Our starting design is an 87-residue minibinder of three helices, and its target is ribosome-binding factor A from Geminocystis. Nothing here is measured: the structures come from a prediction model, and the effect of each sequence change is inferred from how that model judges the interface.

The target reads: MANSRRVEKVSSLIKKEISQMLISGIKDDRVGAGMVSITEVEISGDLQHARVFVSIYGTSEAKKETMEGLKACTPFVRKALGQRISLRHTPEIRFIEDSSLEKGDNLINLINRITPKEDSFFEEE

The starting binder reads: SKELEKLVRKKERKLEKAVKKMEKNPGFSKKFKKRARKTFREFRKALKEALKKGDEEKLIEIAEQMEIGKNVAQNNGKFLKKLEKNQ

Predicted structure:
């Protein structure tokens, strides 16, 4: 059983190592280097399962293609991760597209702060 | 609104600048550069249509996607620079 401090350290290490692989090492054309960025890694308390959240720039069709490529590359990514980190058992990896309403809400709130909504005396008309 | 239109055009210029910087970076593959430019052109076309119709919901969506694209390009550019320094 891993405590929360160890969970955070392992999460950060996984995020760093997989980010490097996505930028420099994946050969699958669907994953396209430079169109994917990792936003968060969540690892289970037993360090056996890691959810890797990704943000993808592209049309809906390109995002679907990218997720299919990431799924196909998952065994390669897990093997490479095991060679780079010093854990007894390499966690299972699952890529999840970041569809957080909180992320979307933050961008919408930023746009609203620049538009007249929050500065209503500027221009609401 | 006109303020939203100015904001979206500012996001468009920032994304264009990020794409051009990415195109100058030899660490990005030619295939990726071509895809990124194609995607930028598609969003610019959608922006032009949304401006014609005054479609504010679409303008917000396009601004969101352009901000995501800028962030992805900048983040990956930073990682590529780190890899070069680390040999």
């Amino acid at each position: 059983m891993a405590n929360s401090r160890r969970v955070e350290k392992v999460s950060s290490l996984i995020k760093k190592e997989i980010s490097q692989m996505l930028i420099s090492g994946i050969k699958d054309d669907r994953v396209g280097a430079g169109m994917v960025s990792i936003t968060e890694v969540e690892i289970s308390g037993d360090l056996q399962h890691a959810r890797v959240f990704v943000s993808i720039y592209g049309t809906s069709e390109a995002k679907k293609e990218t997720m299919e490529g990431l799924k196909a590359c998952t065994p390669f990514v897990r093997k490479a991760l095991g060679q780079r980190i010093s854990l007894r058992h390499t966690p299972e990896i699952r890529f999840i597209e970041d569809s957080s309403l909180e992320k979307g809400d933050n961008l919408i709130n930023l746009i609203n702060r620049i538009t007249p909504k929050e500065d209503s005396f500027f221009e609401e008309e | 609104s006109k303020e939203l239109e100015k904001l979206v055009r500012k996001k468009e210029r920032k994304l264009e600048k990020a794409v051009k910087k990415m195109e100058k970076n030899p660490g990005f593959s030619k295939k990726f550069k071509k895809r990124a430019r194609k995607t930028f052109r598609e969003f610019r076309k959608a922006l032009k249509e949304a401006l014609k119709k005054g479609d504010e919901e679409k303008l917000i969506e396009i601004a969101e996607q352009m901000e995501i694209g800028k962030n992805v390009a900048q983040n990956n550019g930073k990682f590529l620079k780190k890899l070069e320094k680390n040999q």

The binder's Leu15, Thr39, Phe43 and Ile68 gather around the target's Tyr57. In its third helix, Val72 lies on target residues Met35 to Ser37, while Phe79, Leu80 and Leu83 rest along the target helix carrying Ser19, Gln20 and Ile23. The binder's first helix reaches another target helix, around Ile111.

We begin with R35K, in the second helix, where the arginine hydrogen-bonds to the backbone of target Asp29. Predicted affinity is about the same, and we keep the starting design. The lysine packs on target Ala33 and bonds to its backbone, so one polar contact seems to replace another.

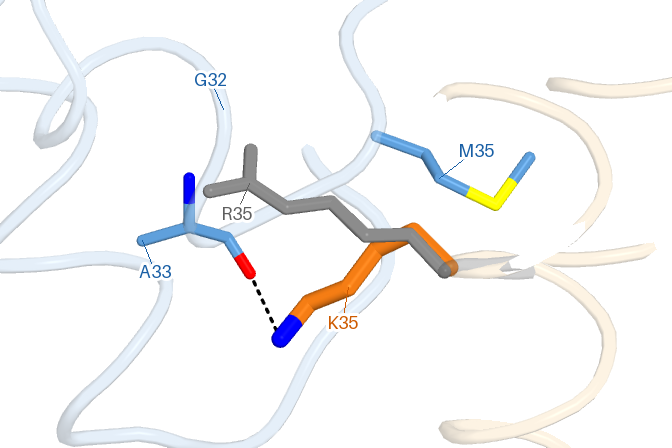
R35K near target Gly32, Ala33 and Met35, with the old binder laid onto the new pose; in these close-ups the old side chain is gray, the new one orange and target residues blue. In every panel, a dashed line is a polar contact in that particular model; some don't hold up in repeat predictions, and the text doesn't count them.

The next trial is A36I, at an alanine in the same helix that only grazes target Tyr57. It underperforms in silico and is dropped. The model cannot place this variant with confidence; perhaps a bulky, branched side chain has no room so near the tyrosine.

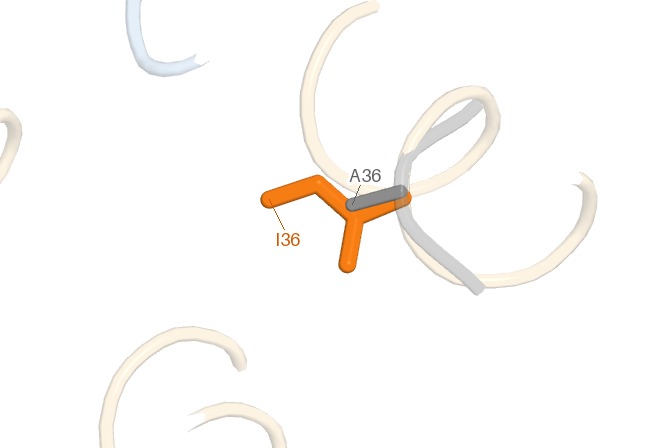
A36I, with the variant laid onto the earlier pose and no target residue close enough to draw.

K45R+K82E changes lysines in the second and third helices, neither in steady contact with the target. Predicted affinity rises, and this becomes the best design so far. The new residues make no steady contact either, although binder Phe43 now also reaches target Thr59. The contacts don't really explain the gain, and we cannot credit either substitution alone.

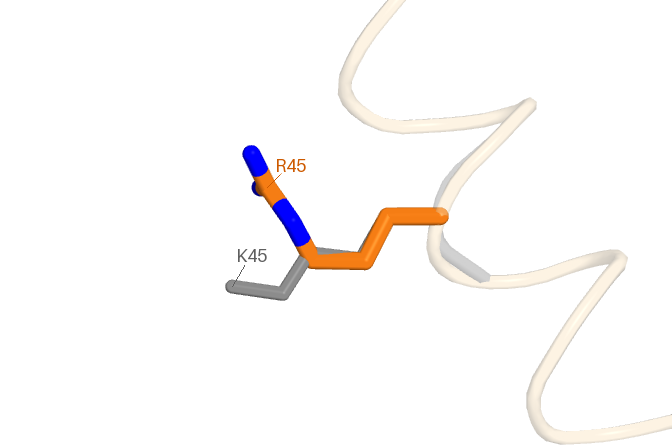
K45R, with the old binder laid onto the new pose and no target residue close enough to draw.

Now take S29P, in the loop before the second helix, where the serine brushes target Ile23 and Ser24. This is expected to be a much stronger binder, and we carry it forward. The proline packs against Ile23. Target Tyr57 loses binder Ile68 but gains a contact with Val19 and a hydrogen bond to the backbone of Ala36. Proline restricts the backbone, so it probably steadies the loop while offering the isoleucine a nonpolar surface.

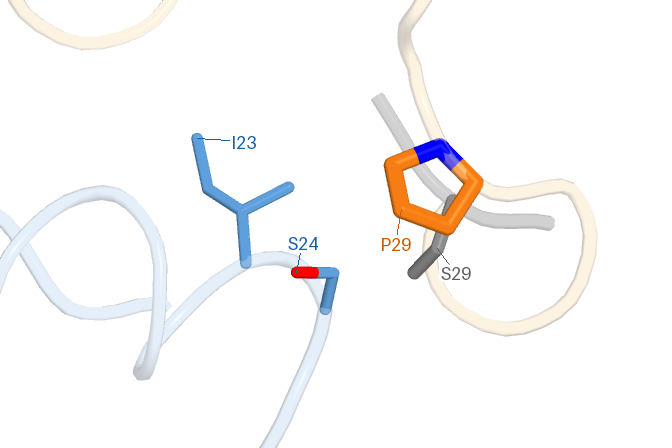
S29P beside target Ile23 and Ser24.

In T39L+G69W, the threonine sits on target Tyr57 and Gly58, and the third-helix glycine just reaches Tyr57. Predicted affinity falls sharply, so we discard the pair. No reliable pose emerges. Enlarging two residues beside the same tyrosine may overfill the space, though either could be responsible.

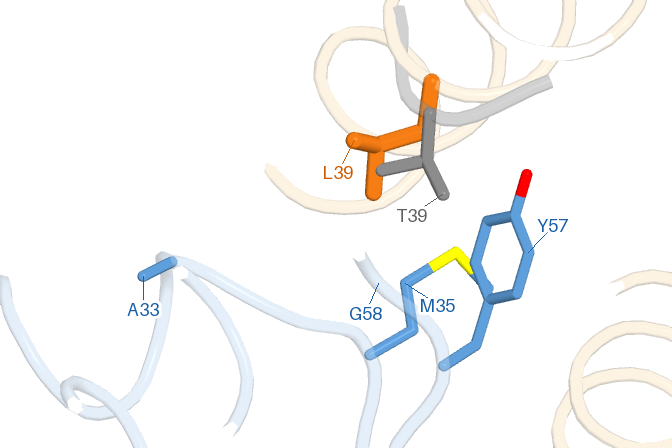
T39L with target Ala33, Met35, Tyr57 and Gly58.

Next comes R35F+N75D. The arginine now lies against target Gly32 and bonds to its backbone, and the third-helix asparagine lightly touches target Ser37. In silico it is a draw, and the best design so far stays. The pose shifts: the phenylalanine covers target Ala33 to Met35 and Tyr57, and the aspartate hydrogen-bonds to Ser37. Losses elsewhere, including binder Val19 against Tyr57, may cancel those gains.

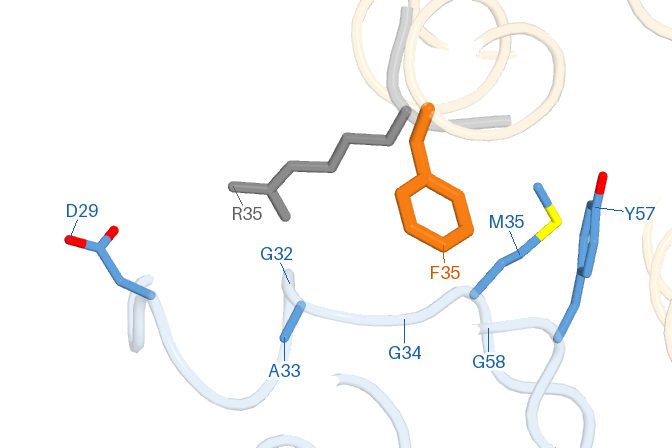
R35F with target Asp29, Gly32 to Met35, Tyr57 and Gly58.

T39M+V72F alters the threonine on target Tyr57 and Gly58, along with a valine nestled among target Met35, Ser37, Ser55, Ile56 and Tyr57. The pair underperforms badly in silico and is set aside. Its placement is too uncertain to read contacts from. A ring may not fit where valine is so closely surrounded, but the methionine could matter as much.

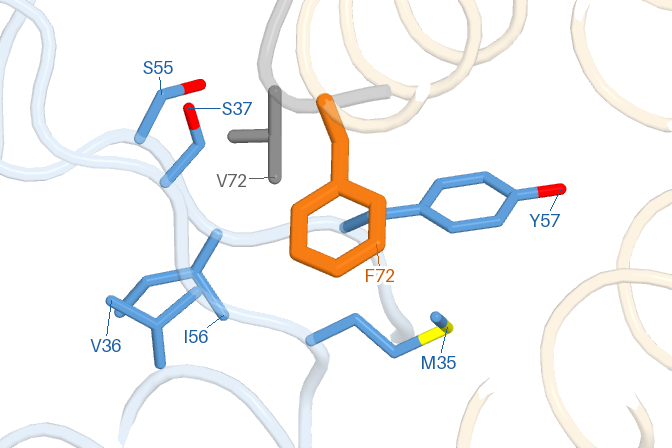
V72F among target Met35 to Ser37 and Ser55 to Tyr57.

R35D+V72T changes that same valine and the arginine resting on target Gly32. We expect a far weaker binder and leave it behind. Again the model settles on no convincing pose. Threonine is about valine's size but brings a hydroxyl to a largely nonpolar contact, and aspartate might be repelled by target Asp29; this trial cannot separate the two.

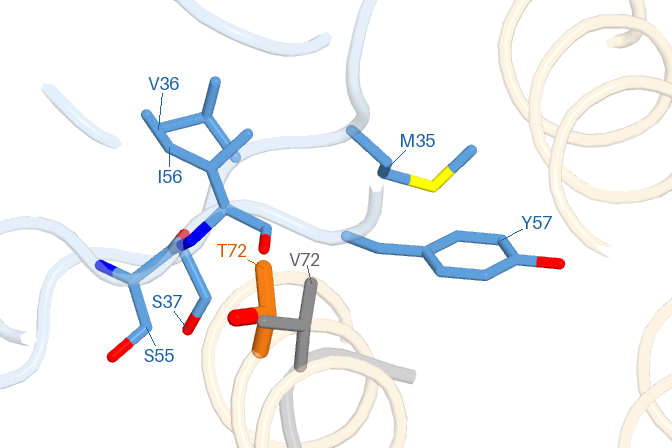
V72T laid onto the earlier pose, among target Met35 to Ser37 and Ser55 to Tyr57.

With F43Y+L83T, we change a second-helix phenylalanine lying across target Tyr57, Gly58 and Thr59, and a leucine near the binder's end that rests on target Gln20. Predicted affinity falls steeply, and neither is kept. The tyrosine stays on Tyr57 and bonds to the Gly58 backbone but leaves Thr59, while the threonine hardly reaches Gln20. The new hydrogen bond apparently cannot repay the lost packing.

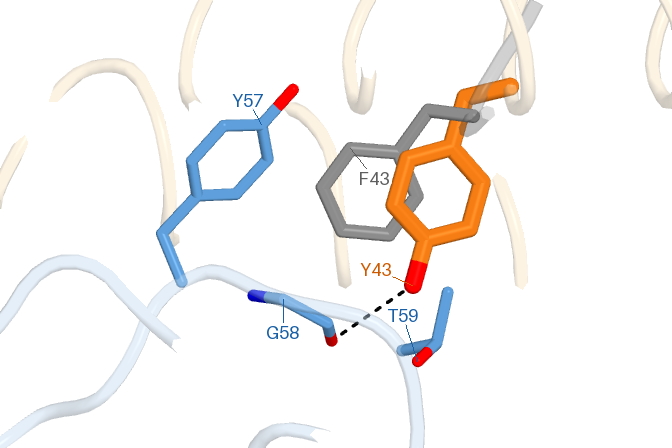
F43Y against target Tyr57, Gly58 and Thr59.

K14E+K38R replaces lysines in the first and second helices that have no lasting contact with the target. The variant outperforms the best design so far in silico and takes its place. Neither new residue makes steady contact, but binder Phe32 moves from target Ile23 toward Ala33 and Gly34, and binder Arg35 settles on target Met35. The effect looks indirect, perhaps through the binder's surface charge or helix stability.

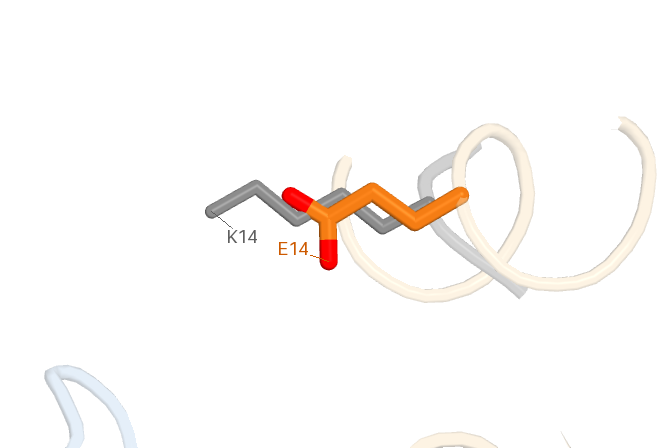
K14E, with no target residue close enough to draw.

Consider L4Y+E64K. The first-helix leucine sits on target Leu110, and the third-helix glutamate lies against target Leu101 and Leu107. Predicted affinity falls, so we pass on it. In a shifted pose, the tyrosine has no steady contact and the lysine only skims Leu101. Binder Leu7 also leaves Leu110, suggesting a looser hold on this hydrophobic stretch.

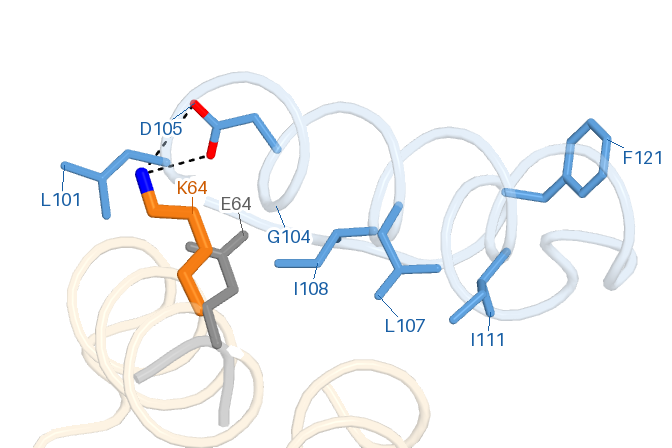
E64K with nearby target residues including Leu101, Asp105, Leu107 and Ile111.

F79Y adds a hydroxyl to a third-helix ring that spans target Lys16, Ser19, Gln20 and Ile23. The result is expected to be a much weaker binder and is not retained. The pose moves, and of those four partners the tyrosine keeps only Ser19. A hydroxyl needs room and a hydrogen-bonding partner, and this site probably cannot provide them without displacing the ring.

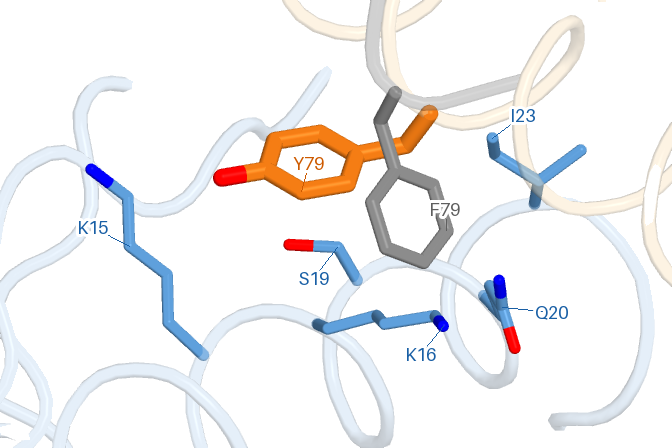
F79Y with target Lys15, Lys16, Ser19, Gln20 and Ile23.

I68E puts a charge in place of an isoleucine that now rests on target Ser99 and Leu101. Predicted affinity holds roughly level, and we stay with isoleucine. The glutamate hydrogen-bonds to target Ser55 and the Ile56 backbone, and forms a salt bridge with target Lys63. Those gains may be offset by lost packing and the nearby negative charge of target Glu97.

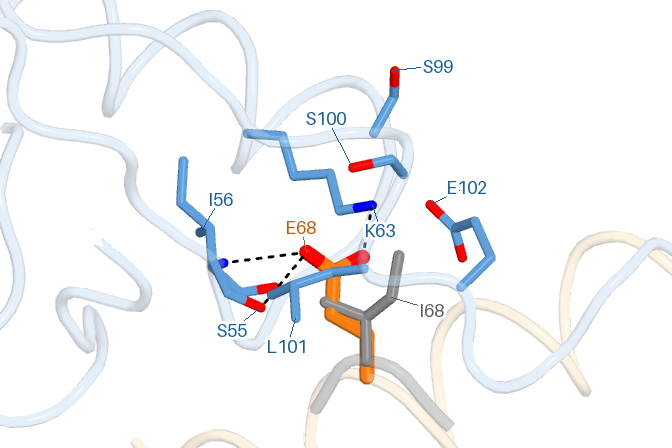
I68E with target Ser55, Ile56, Lys63 and Ser99 to Glu102.

In K31Y+V72I, the second-helix lysine touches target Ala33, and the valine contacts target Met35, Val36 and Ser55 to Tyr57. This underperforms by a wide margin in silico and is dropped. The tyrosine bonds to the backbone of target Ile23, and the isoleucine keeps all of valine's partners and adds Ser37. Yet the pose shifts and binder Val19 leaves Tyr57, so extra bulk at either site may disturb the wider fit.

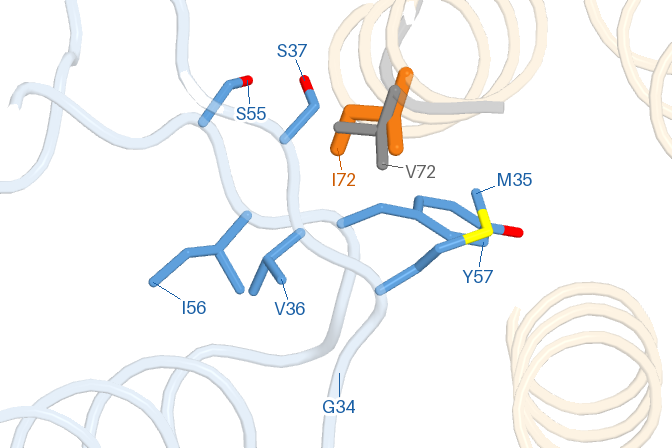
V72I among target Gly34 to Ser37 and Ser55 to Tyr57.

I68L+L80K changes two third-helix residues, the isoleucine on target Ser99 and Leu101 and a leucine on target Ile23. Predicted affinity falls a long way, and the pair goes no further. The binder shifts, with Leu68 only brushing target Ile56 and Lys63, and Lys80 scarcely reaching Ile23. Since position 68 tolerates glutamate, I suspect the lysine, but leucine lacks glutamate's compensating bonds and could contribute too.

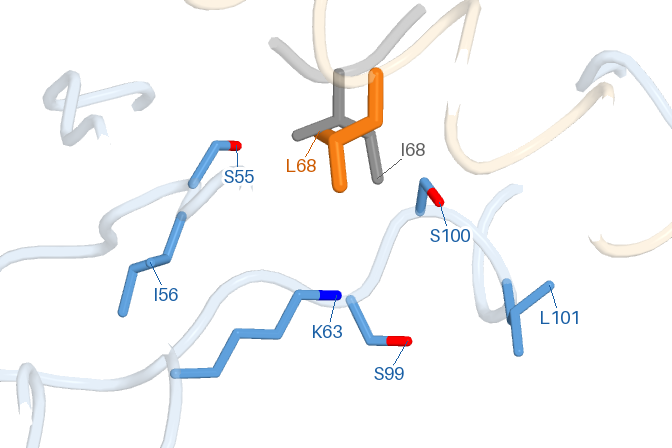
I68L with target Ser55, Ile56, Lys63 and Ser99 to Leu101.

Q65L replaces a third-helix glutamine that lies against target Thr59 and hydrogen-bonds to Ser60. We expect a considerably weaker binder, so glutamine stays. The leucine packs on target Lys63 instead. Its side chain cannot hydrogen-bond, which likely makes it a poor match for this polar patch.

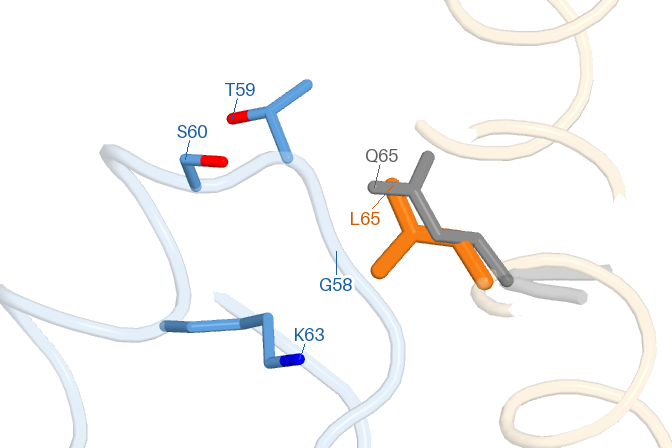
Q65L with target Gly58, Thr59, Ser60 and Lys63.

L15G+P29A trims the first-helix leucine on target Tyr57 and the loop proline on target Ile23. The variant underperforms heavily in silico and is discarded. Both small residues barely reach those partners, the pose shifts, and Tyr57 loses its hydrogen bonds to the backbone of binder Ala36 and Phe40. Reduced packing and greater backbone flexibility are plausible causes at both sites.

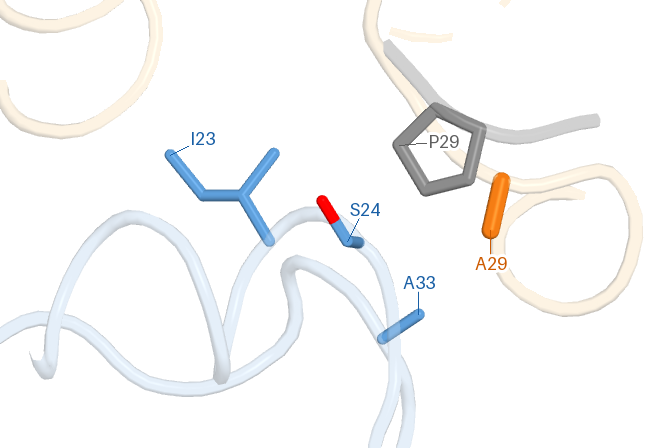
P29A with target Ile23, Ser24 and Ala33.

T39Q+G69M changes the threonine, now on target Met35 and Tyr57, and the glycine at the edge of Tyr57. Predicted affinity falls markedly, and we keep neither. Both new side chains pack on the tyrosine, and the glutamine hydrogen-bonds to it, but binder Leu15 and Val19 lose their contacts there. The larger residues seem to displace the existing packing.

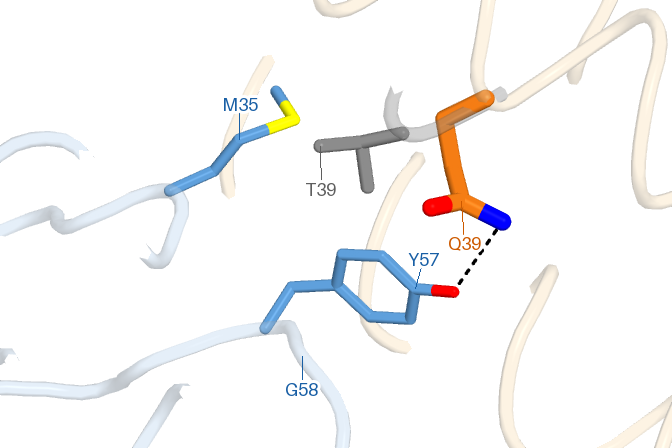
T39Q with target Met35, Tyr57 and Gly58.

The best design overall therefore carries K14E+S29P+K38R+K45R+K82E. It is expected to be a far stronger binder than the start, and its modelled interface is confident.

Its sequence is: SKELEKLVRKKERELEKAVKKMEKNPGFPKKFKKRARRTFREFRRALKEALKKGDEEKLIEIAEQMEIGKNVAQNNGKFLKELEKNQ

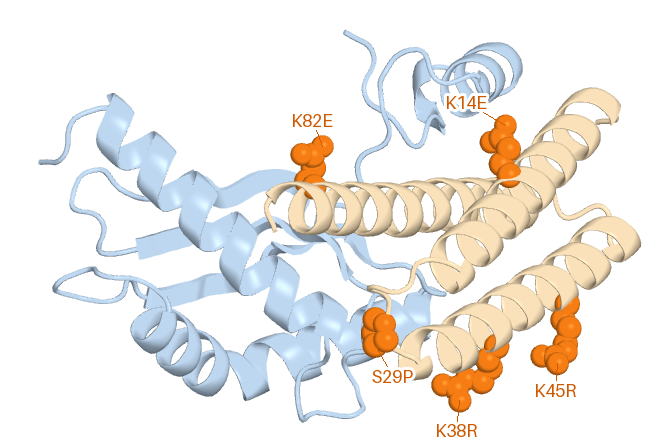
The whole final complex, with the target pale blue, the binder pale orange and side chains that differ from the start as orange spheres.

So what does this target want? The predictions favor a close fit around its Tyr57, with nonpolar side chains at binder positions 15, 19 and 43, and backbone hydrogen bonds from 36 and 40. They favor keeping Ala36 small, and probably Thr39, Gly69 and Val72 as they are, although those three were only changed in pairs.

On the target helix bearing Ile23, they favor binder Pro29 and Phe79, each supported by a single substitution, with leucines at 80 and 83 alongside. Target Ser60 appears to want a hydrogen-bonding partner such as binder Gln65. Binder Leu4, Leu7 and Glu64 cover the target's leucines at 101, 107 and 110, and seem worth preserving. Binder positions 35 and 68 accept some quite different chemistry without predicted gain, while substitutions away from the interface can help for reasons that remain unclear.

The things to avoid, by these predictions, are added bulk around target Tyr57, a hydroxyl on the ring at binder position 79, and leucine in place of the polar contact at 65. A new hydrogen bond is seldom a reason to give up packing that already fits.